The binder covers a largely hydrophobic surface on its target, a DUF952 domain-containing protein from Alphaproteobacteria. The patch runs from a helix rich in aromatic residues across neighbouring strands and short helices, where backbone groups are also open to hydrogen bonding. The binder, a 92-residue miniprotein, meets it with its first and third helices.

Target sequence: MNTAGLESRPGHYYYFYAMVCDFIYHLCQKETWKEALKTGEFSGSELDLKDGFIHFSTADQVAQTAESHLKGVEGLVLLKVPISLVTDSLKWEKSRDGKTFPHLYRTLKSIEVIDVTELQLSGNNRHVIPILDS

Starting binder: NEEELLELGFELLELLRFSVDILGEPFSERQQRKHARAVKRRKRLKRRVAKIKPSSKRERRIVKKQRRALAVVAKLLKNIRREQRRRRRRQQ

This is the structural model for those sequences.
């Protein structure tokens, strides 16, 4: 038993422990991701640059984000990022519709993306979102 | 088992932090040695997690999370290895 180890970094230990298994997701064009692989850094979409942060979604939010903003868009990839790798610059903020979304206030390093899924379009021009890890 | 699972959880968080720190370091022999150590630590922790026989729903959930954490570390270390090999080829 070592409860002292759980308190050796007060304020962040329980947060890191809980967050190791949690993920956030970003939708972008495959070509934008290919460019980030060449440079090692992903700066975000034009909207992300304008807003000053990269927009992310939780697993529960991905389908709605794709439907609301990207319906019918071909060539999308879904980037999977462990929250624990980006906690230093991640803020959870309300959007205009009142829901809280994760926003990253720095560029994303390509190494921080642990998985990339190409999204397929169904017959009704909507993206097929796979079962995602929370 | 719960105390052992908490200790393993702490060691996994330390390993994840150590692995993330490698991401921020420039390519060097020191970075390569740290990467090798992280690979060995992950293998050791994976074996220890595999030996746990969870006796409750809570313990089974914790083991699942620890296995996911080990997989996250594995992907990080694999990506770092690819970058190290790319930079080594450029230096030759």
């Amino acid at each position: 038993m070592n409860t002292a180890g759980l308190e050796s970094r007060p304020g962040h230990y329980y947060y890191f422990y809980a967050m190791v298994c949690d993920f956030i997701y970003h939708l972008c064009q495959k070509e934008t991701w290919k460019e980030a692989l060449k440079t090692g850094e992903f700066s975000g979409s034009e909207l992300d640059l304008k807003d000053g942060f990269i927009h992310f979604s939780t697993a529960d939010q991905v389908a709605q984000t794709a439907e609301s903003h990207l319906k019918g868009v071909e060539g999308l990839v879904l980037l999977k990022v462990p929250i624990s790798l980006v906690t230093d610059s991640l803020k959870w903020e309300k959007s205009r519709d009142g829901k809280t979304f994760p926003h990253l206030y720095r560029t994303l390093k390509s190494i921080e993306v642990i998985d990339v899924t190409e999204l397929q379009l169904s017959g009704n021009n909507r993206h097929v979102i796979p079962i995602l890890d929370s | 088992n719960e105390e052992e699972l908490l200790e393993l959880g702490f060691e996994l968080l330390e390993l994840l932090r150590f692995s993330v720190d490698i991401l921020g370091e420039p390519f060097s022999e020191r970075q390569q040695r740290k990467h090798a150590r992280a690979v060995k630590r992950r293998k050791r922790l994976k074996r220890r997690v595999a030996k746990i026989k969870p006796s409750s729903k809570r313990e089974r959930r914790i083991v699942k999370k620890q296995r996911r954490a080990l997989a996250v570390v594995a992907k990080l270390l694999k990506n770092i290895r690819r970058e190290q090999r790319r930079r080594r080829r450029r230096q030759q």

All structures and effects here are computed rather than measured, with each outcome drawn from a comparison of predicted interfaces. Every variant is made from the best design so far, called the baseline. Residues belong to the binder unless they are marked as the target's.

## Variant 1

Leu16 to Phe is predicted to boost binding greatly. On helix 1, the leucine only grazes target Ser84 and Leu85, whereas the phenylalanine rests against target Val20 and Ser84. The larger ring probably fills this mostly nonpolar space better.

The binder also shifts. Asn79 gains hydrogen bonds to the backbone of target Ile111 and Val113, and Lys65 reaches target Tyr17, while contacts with target Cys21 and Pro82 are lost. This becomes the baseline.

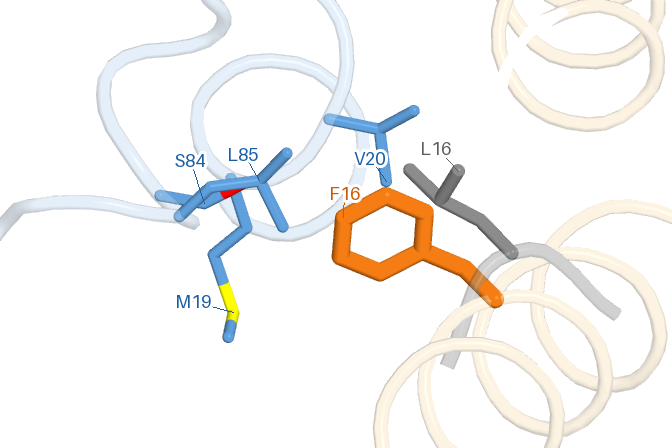
Leu16 to Phe beside target Met19, Val20, Ser84 and Leu85, with the old side chain gray, the new one orange and target residues blue. These views use one predicted model apiece and draw its polar contacts as dashes; only those that persist from model to model count as bonds in the text.

## Variant 2

Leu8 to Ala with Phe10 to Trp leaves the ranking about where it was. Neither helix 1 position holds a lasting contact with the target before or after, which may be why both changes in size are tolerated. The baseline stays.

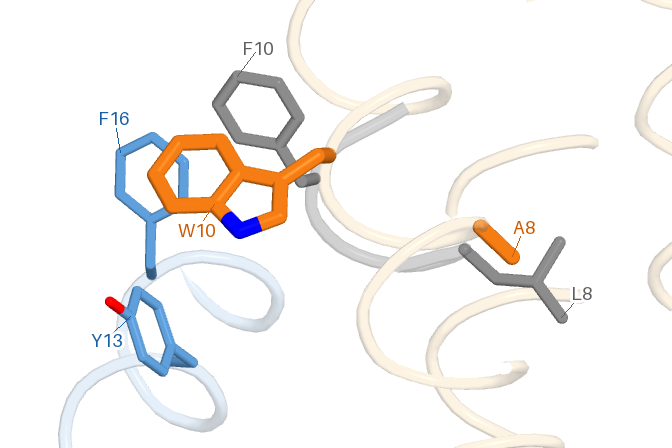
Phe10 to Trp and Leu8 to Ala, with target Tyr13 and Phe16.

## Variant 3

Glu3 to Val with Glu83 to Tyr underperforms in silico and is dropped. Position 3 has no stable contact either way, but on helix 3, Glu83 lies against target Ile111 and the tyrosine does not. That loss may contribute, despite new contacts elsewhere with target Tyr14 and Cys21.

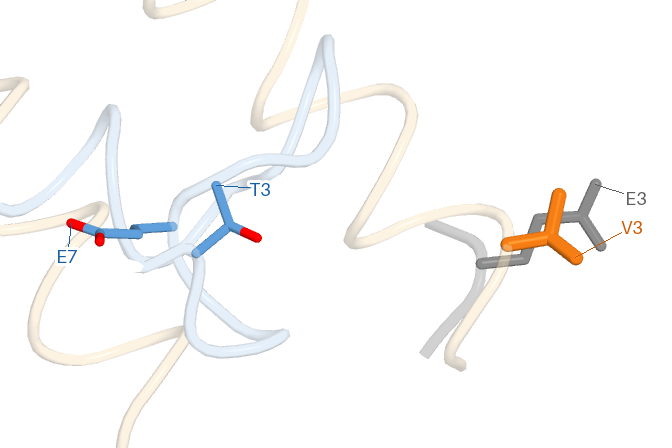
Glu3 to Val, with target Thr3 and Glu7.

## Variant 4

With Leu6 to Glu and Lys65 to Arg, predicted affinity is essentially unchanged. Leu6, on helix 1, packs against target Tyr13 and makes a backbone hydrogen bond with it, while glutamate hardly reaches it. On helix 3, arginine keeps the lysine's contact with target Tyr17 and adds target Cys21. A loss and a gain may cancel, and neither mutation is kept.

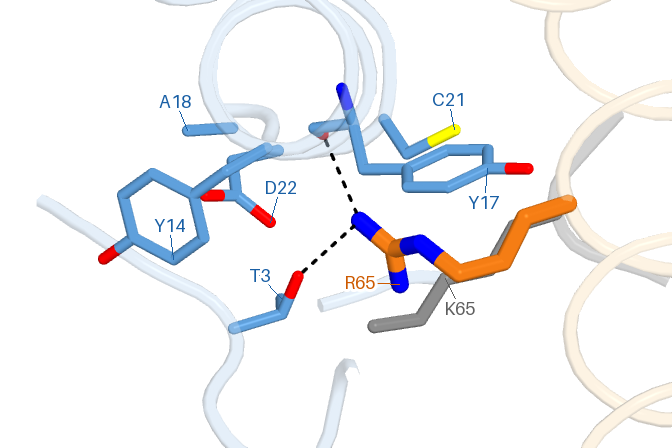
Lys65 to Arg near target Tyr14, Tyr17, Cys21 and Asp22.

## Variant 5

Leu12 to Gly with Lys65 to Trp ranks far better and becomes the baseline. Tryptophan spans target Tyr14 and Tyr17, where lysine met only the latter. Gly12 brushes target Phe16, whereas Leu12 had no steady partner. Elsewhere, Leu5, Arg68 and Leu70 gain packing against target Tyr13, Tyr17 and Phe16, respectively.

A broad indole ring suits a cluster of tyrosines, but removing the side chain at 12 could also let the target's helix settle closer. The two effects cannot be separated here.

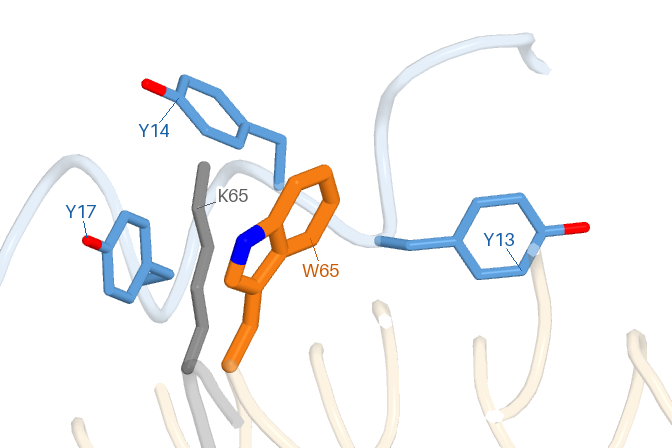
Lys65 to Trp among target Tyr13, Tyr14 and Tyr17.

## Variant 6

Leu6 to Tyr, Leu23 to Gln and Val72 to Tyr together rank far worse. In the baseline, Leu6 touches target His12 and Tyr13, Leu23 touches target Ile111, and Val72 sits on target Val20 and Phe23. The variant cannot be placed reliably on the target, so crowding by a bulky tyrosine at 72 is only a guess.

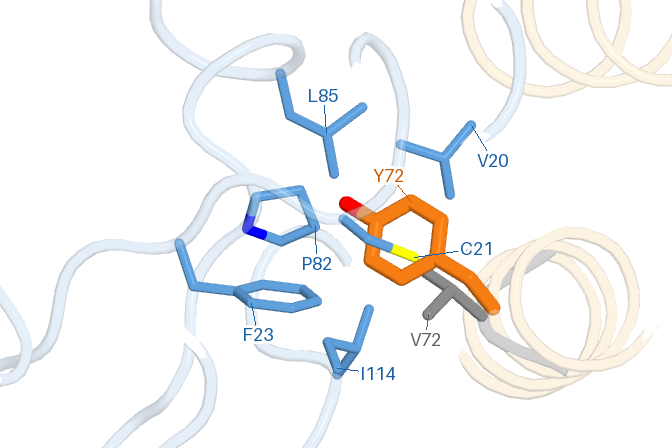
Val72 to Tyr, overlaid on the baseline pose, with target Val20, Phe23, Pro82 and Ile114.

## Variant 7

Glu2 to Ala, Leu13 to Asn and Val73 to Ile are predicted to diminish binding sharply. Position 2 skims target Tyr13 either way. Asn13 touches target Phe16 in place of the leucine's partner, target Met19, while Ile73 loses the valine's hold on target Phe16. Ala69 and Leu70 also lose packing. A polar amide and an extra methyl group could each disturb this closely fitted hydrophobic area.

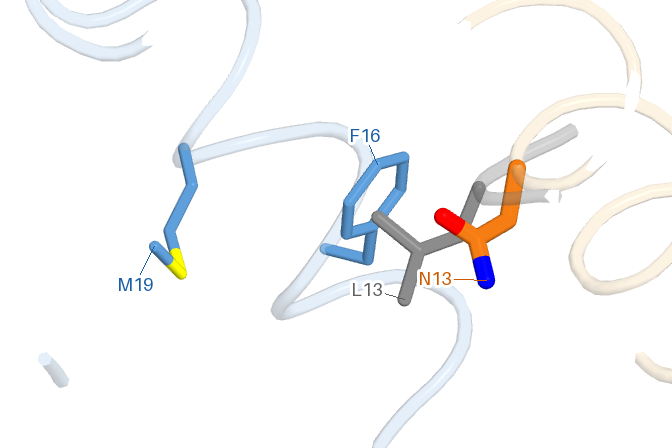
Leu13 to Asn beside target Phe16 and Met19.

## Variant 8

Val20 to Ile makes no real difference in silico and is not retained. Both side chains reach from helix 1 to target Leu85, so the extra carbon seems to fit without adding anything useful.

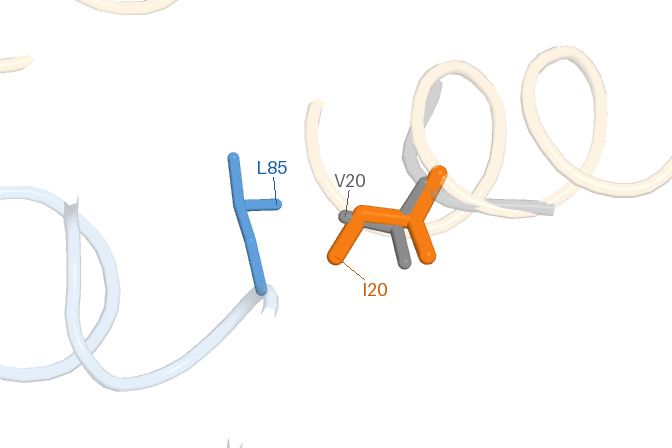
Binder Val20 to Ile beside target Leu85.

## Variant 9

Phe16 to Leu, Arg68 to Asn and Asn79 to Ile give what is expected to be a much weaker binder. No dependable arrangement of the complex emerges. In the baseline, Phe16 nestles among target Met19, Val20, Ser84 and Leu85, Arg68 hydrogen bonds to target Tyr17, and Asn79 bonds to the backbone of target Ile111 and Val113. Undoing the first variant's mutation probably hurts, and isoleucine's side chain cannot form hydrogen bonds, but each mutation's share is unknown.

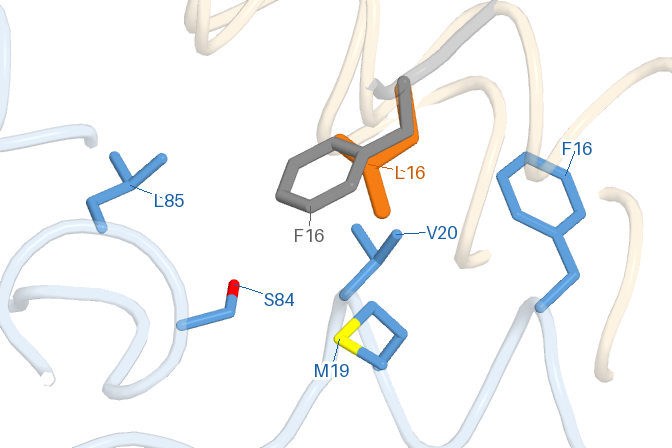
Binder Phe16 to Leu, overlaid on the baseline pose, with target Met19, Val20, Ser84 and Leu85.

## Variant 10

Predicted affinity is much lower with Ile62 to Val, Gln66 to Ser and Lys75 to Tyr, all on helix 3. The shorter Val62 loses target Tyr13. Ser66 meets target Tyr17 instead of skimming target Tyr13 and Phe16, and Tyr75 keeps target Ile114 while adding target Asp115. Glu83 also parts from target Ile111. The lost packing, or the lost positive charge near an aspartate, may outweigh the new contacts.

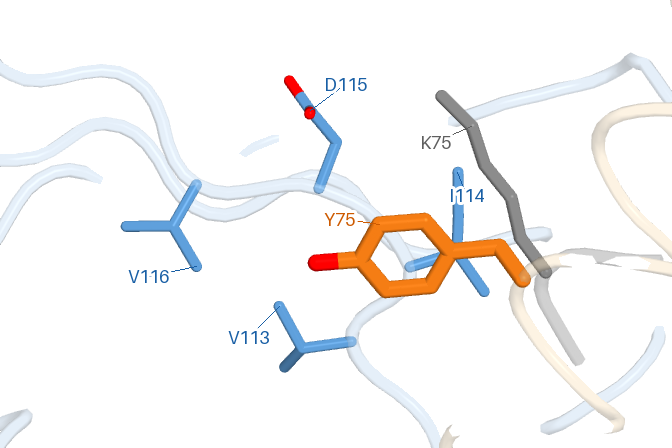
Lys75 to Tyr along target Val113, Ile114, Asp115 and Val116.

## Variant 11

Leu13 to Ile, Leu23 to Phe and Arg86 to Leu underperform badly in silico. Ile13 adds target Tyr15 and Phe16 to the existing contact with target Met19, and Phe23 stays on target Ile111. Near the end of helix 3, Arg86's hydrogen bonds to the backbone of target Lys38 and Thr39 give way to a faint touch on target Leu37. Losing those bonds is a plausible cause, although Arg90 picks up one to target Lys38.

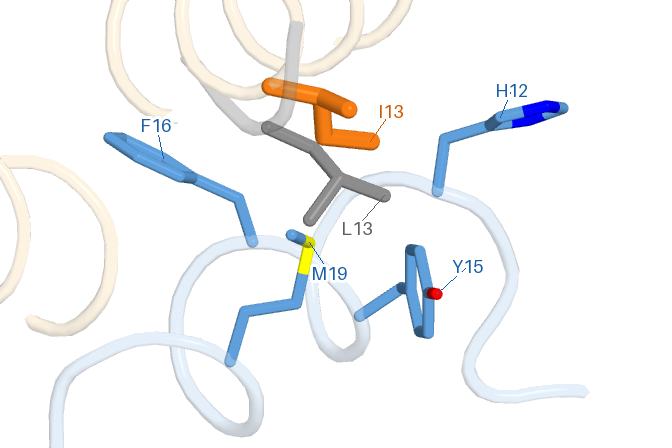
Leu13 to Ile with target His12, Tyr15, Phe16 and Met19.

## Variant 12

Ala69 to Glu ranks far worse. The alanine's methyl group, on helix 3, tucks against target Phe16 and Val20. Glutamate meets target Tyr17 and Val20 instead, and the binder moves, taking Leu13 and Phe16 off target Met19 and Leu5 off target Tyr13. The site appears too tight and nonpolar for a long, charged side chain.

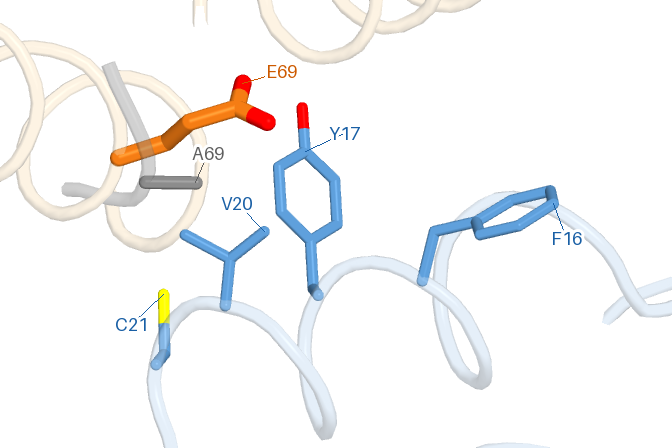
Ala69 to Glu with target Phe16, Tyr17, Val20 and Cys21.

## Variant 13

Leu5 to Glu, Phe10 to Glu and Leu70 to Thr are predicted to diminish binding severely. The original residues lie against target Tyr13, His12 and Phe16, respectively, while the variant has no trustworthy docked position. Making all three more polar probably strips hydrophobic cover from the target's rings.

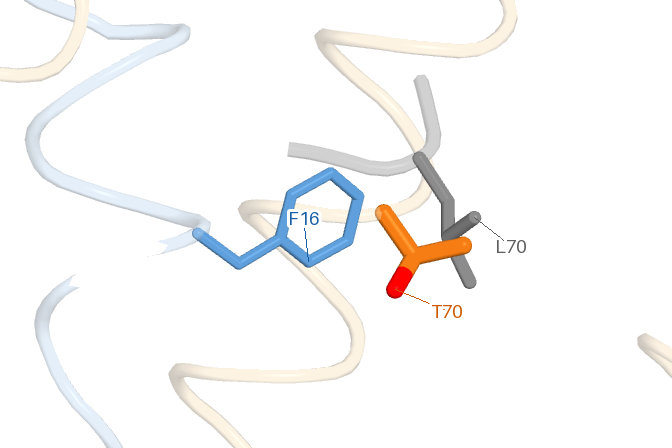
Leu70 to Thr, overlaid on the baseline pose, beside target Phe16.

## Variant 14

With Ile80 to Ser alone, the design is expected to be a far weaker binder. Ile80, on helix 3, has no persistent target contact in the baseline, yet with serine the binder's placement becomes uncertain. The contacts do not explain this. Isoleucine may support the binder's own fold, or the helix that presents Asn79.

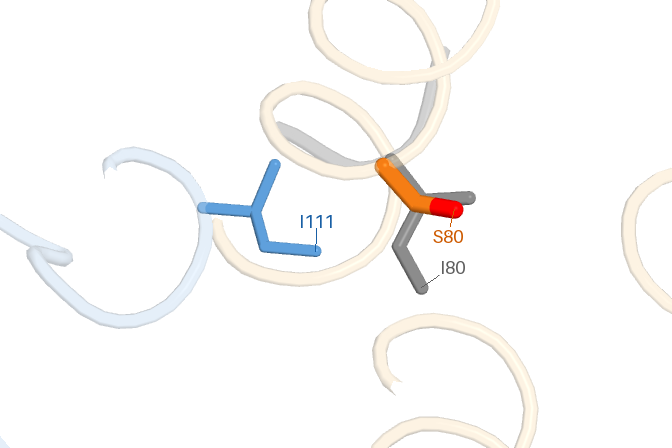
Ile80 to Ser, overlaid on the baseline pose, with target Ile111.

## Variant 15

Lys75 to His lowers predicted affinity. Histidine keeps the lysine's packing against target Ile114 and even adds a hydrogen bond to its backbone, so the contacts offer no clear reason. Lysine's positive charge may be useful near target Asp115, its salt bridge partner in the starting design.

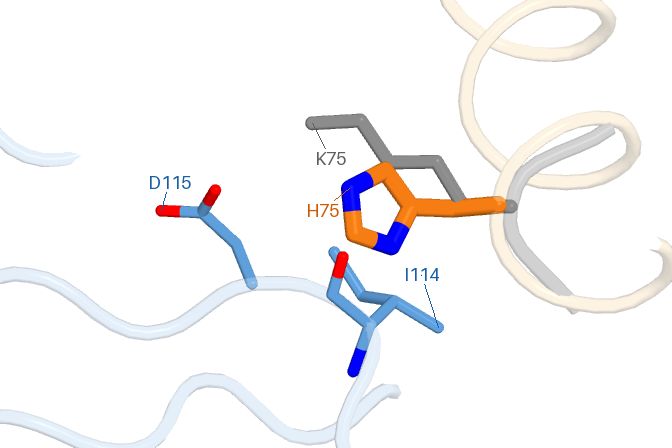
Lys75 to His beside target Ile114 and Asp115.

## Variant 16

Ala69 to Leu with Arg86 to Tyr underperforms by a wide margin in silico. Like glutamate before it, Leu69 trades target Phe16 for target Tyr17, and the binder shifts, again losing packing on target Tyr13 and Met19. Tyr86 only grazes target Lys38, without the arginine's backbone hydrogen bonds. Either mutation could be costly, but the repeated shift suggests that size matters at 69 even without a charge.

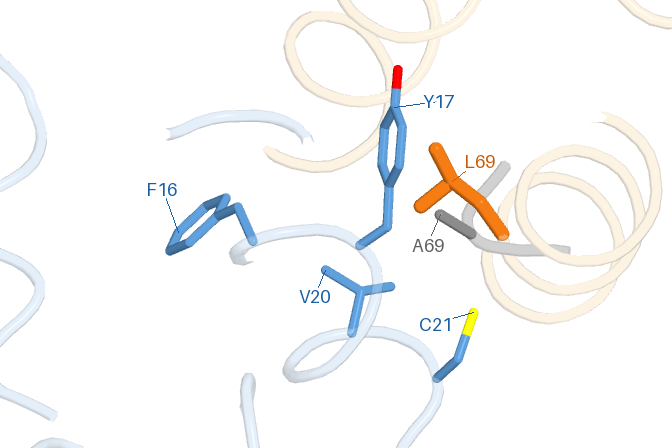
Ala69 to Leu with target Phe16, Tyr17, Val20 and Cys21.

## Variant 17

Leu6 to Glu, Phe10 to His and Leu23 to Ile outperform the baseline in silico, and all three are carried forward. Where Leu6 rested on target His12 and Tyr13, Glu6 lies against target Gly11 and His12, hydrogen bonding to that histidine's side chain and backbone. His10 and Ile23 keep their predecessors' partners, target His12 and Ile111. Target Tyr13 loses Leu5 but gains Trp65, along with hydrogen bonds from Arg58 and Gln66.

This polar network may explain the gain. Glu6 brought no net benefit in variant 4, so any value it has seems to depend on its surroundings.

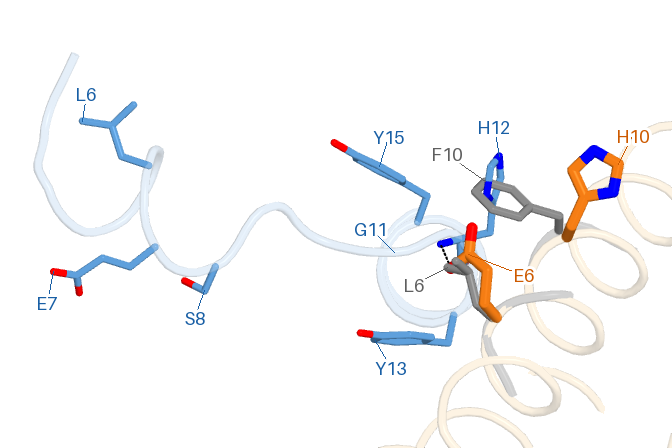
Leu6 to Glu and Phe10 to His near target Gly11, His12 and Tyr13.

## Variant 18

Gln66 to Trp with Val72 to Leu ranks worse. Both keep their old contacts, with Trp66 adding target Phe16 and Leu72 adding target Pro82 and Ile114. However, binder Phe16, Trp65 and Arg82 lose target Met19, Tyr13 and Leu37, respectively. The extra bulk may gain local contact while easing the rest of the interface apart.

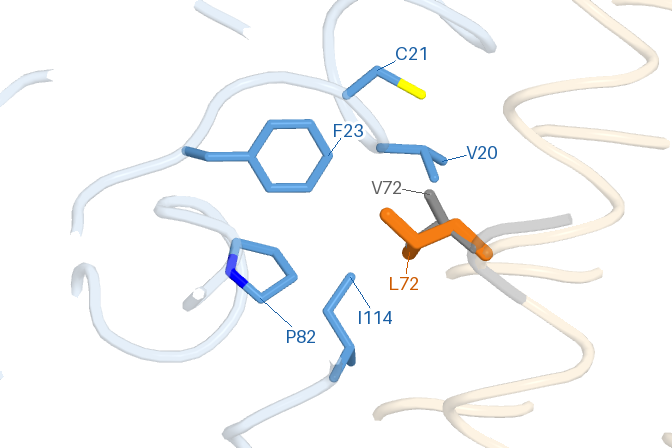
Val72 to Leu among target Val20, Phe23, Pro82 and Ile114.

## Variant 19

Ile23 to Ala, Trp65 to Arg and Arg68 to Lys leave predicted binding about level, and the baseline stands. Ala23 scarcely reaches target Ile111, and Arg65 keeps target Tyr17 but loses target Tyr13 and Tyr14. Lys68 preserves the packing on target Tyr17 and a salt bridge to target Asp133, though not the hydrogen bond to the tyrosine. Gln66 loses its hydrogen bond too. The lost contacts seem dispensable in this combination, which cautions against crediting tryptophan alone for variant 5.

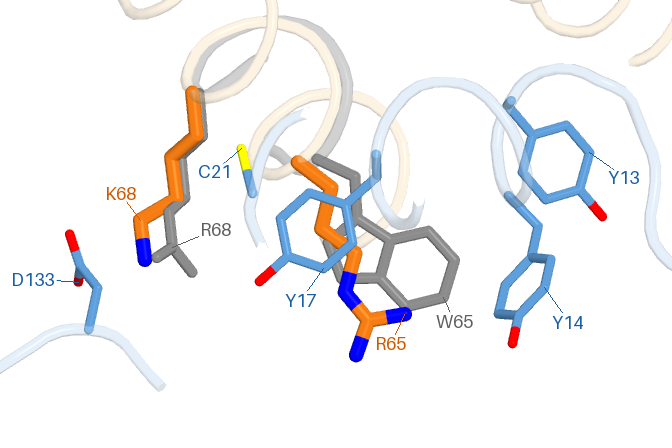
Arg68 to Lys and Trp65 to Arg, with target Tyr13, Tyr14, Tyr17 and Asp133.

## What this target wants

The best design overall is variant 17, which ranks far better than the start and has a confidently predicted interface. It carries Leu6 to Glu, Phe10 to His, Leu12 to Gly, Leu16 to Phe, Leu23 to Ile and Lys65 to Trp.

Final binder: NEEELEELGHEGLELFRFSVDIIGEPFSERQQRKHARAVKRRKRLKRRVAKIKPSSKRERRIVKWQRRALAVVAKLLKNIRREQRRRRRRQQ

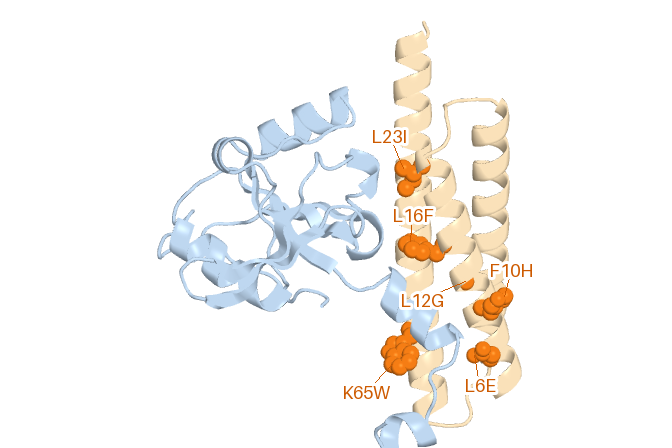
The final complex, with the target pale blue, the binder pale orange and side chains that differ from the start as orange spheres.

The predictions favor a closely fitted hydrophobic centre over target Phe16, Met19, Val20 and Leu85. The clearest evidence supports phenylalanine at binder position 16 and a small alanine at 69. Nonpolar residues at 13, 20, 70, 72 and 73 complete the patch, with valine and isoleucine doing about equally well at 20. Gly12 and Trp65 are favored as a pair beside the target's aromatic helix, although arginine can serve at 65 in at least one combination.

Around that centre, the favored design uses polar side chains: Glu6 for target His12, a positive residue at 68 for target Tyr17 and Asp133, and the hydrogen bond donors Asn79 and Arg86 for exposed target backbone. These were changed only alongside other mutations, so their individual worth is inferred. Single mutations do support lysine over histidine at 75 and isoleucine over serine at 80.

The predictions argue against larger residues at 69 and, less directly, against extra bulk at 72, polar replacements at 13 and 70, and giving up the hydrogen bonds at 79 and 86. A side chain that touches more of the target can still rank worse when the packing around it comes loose.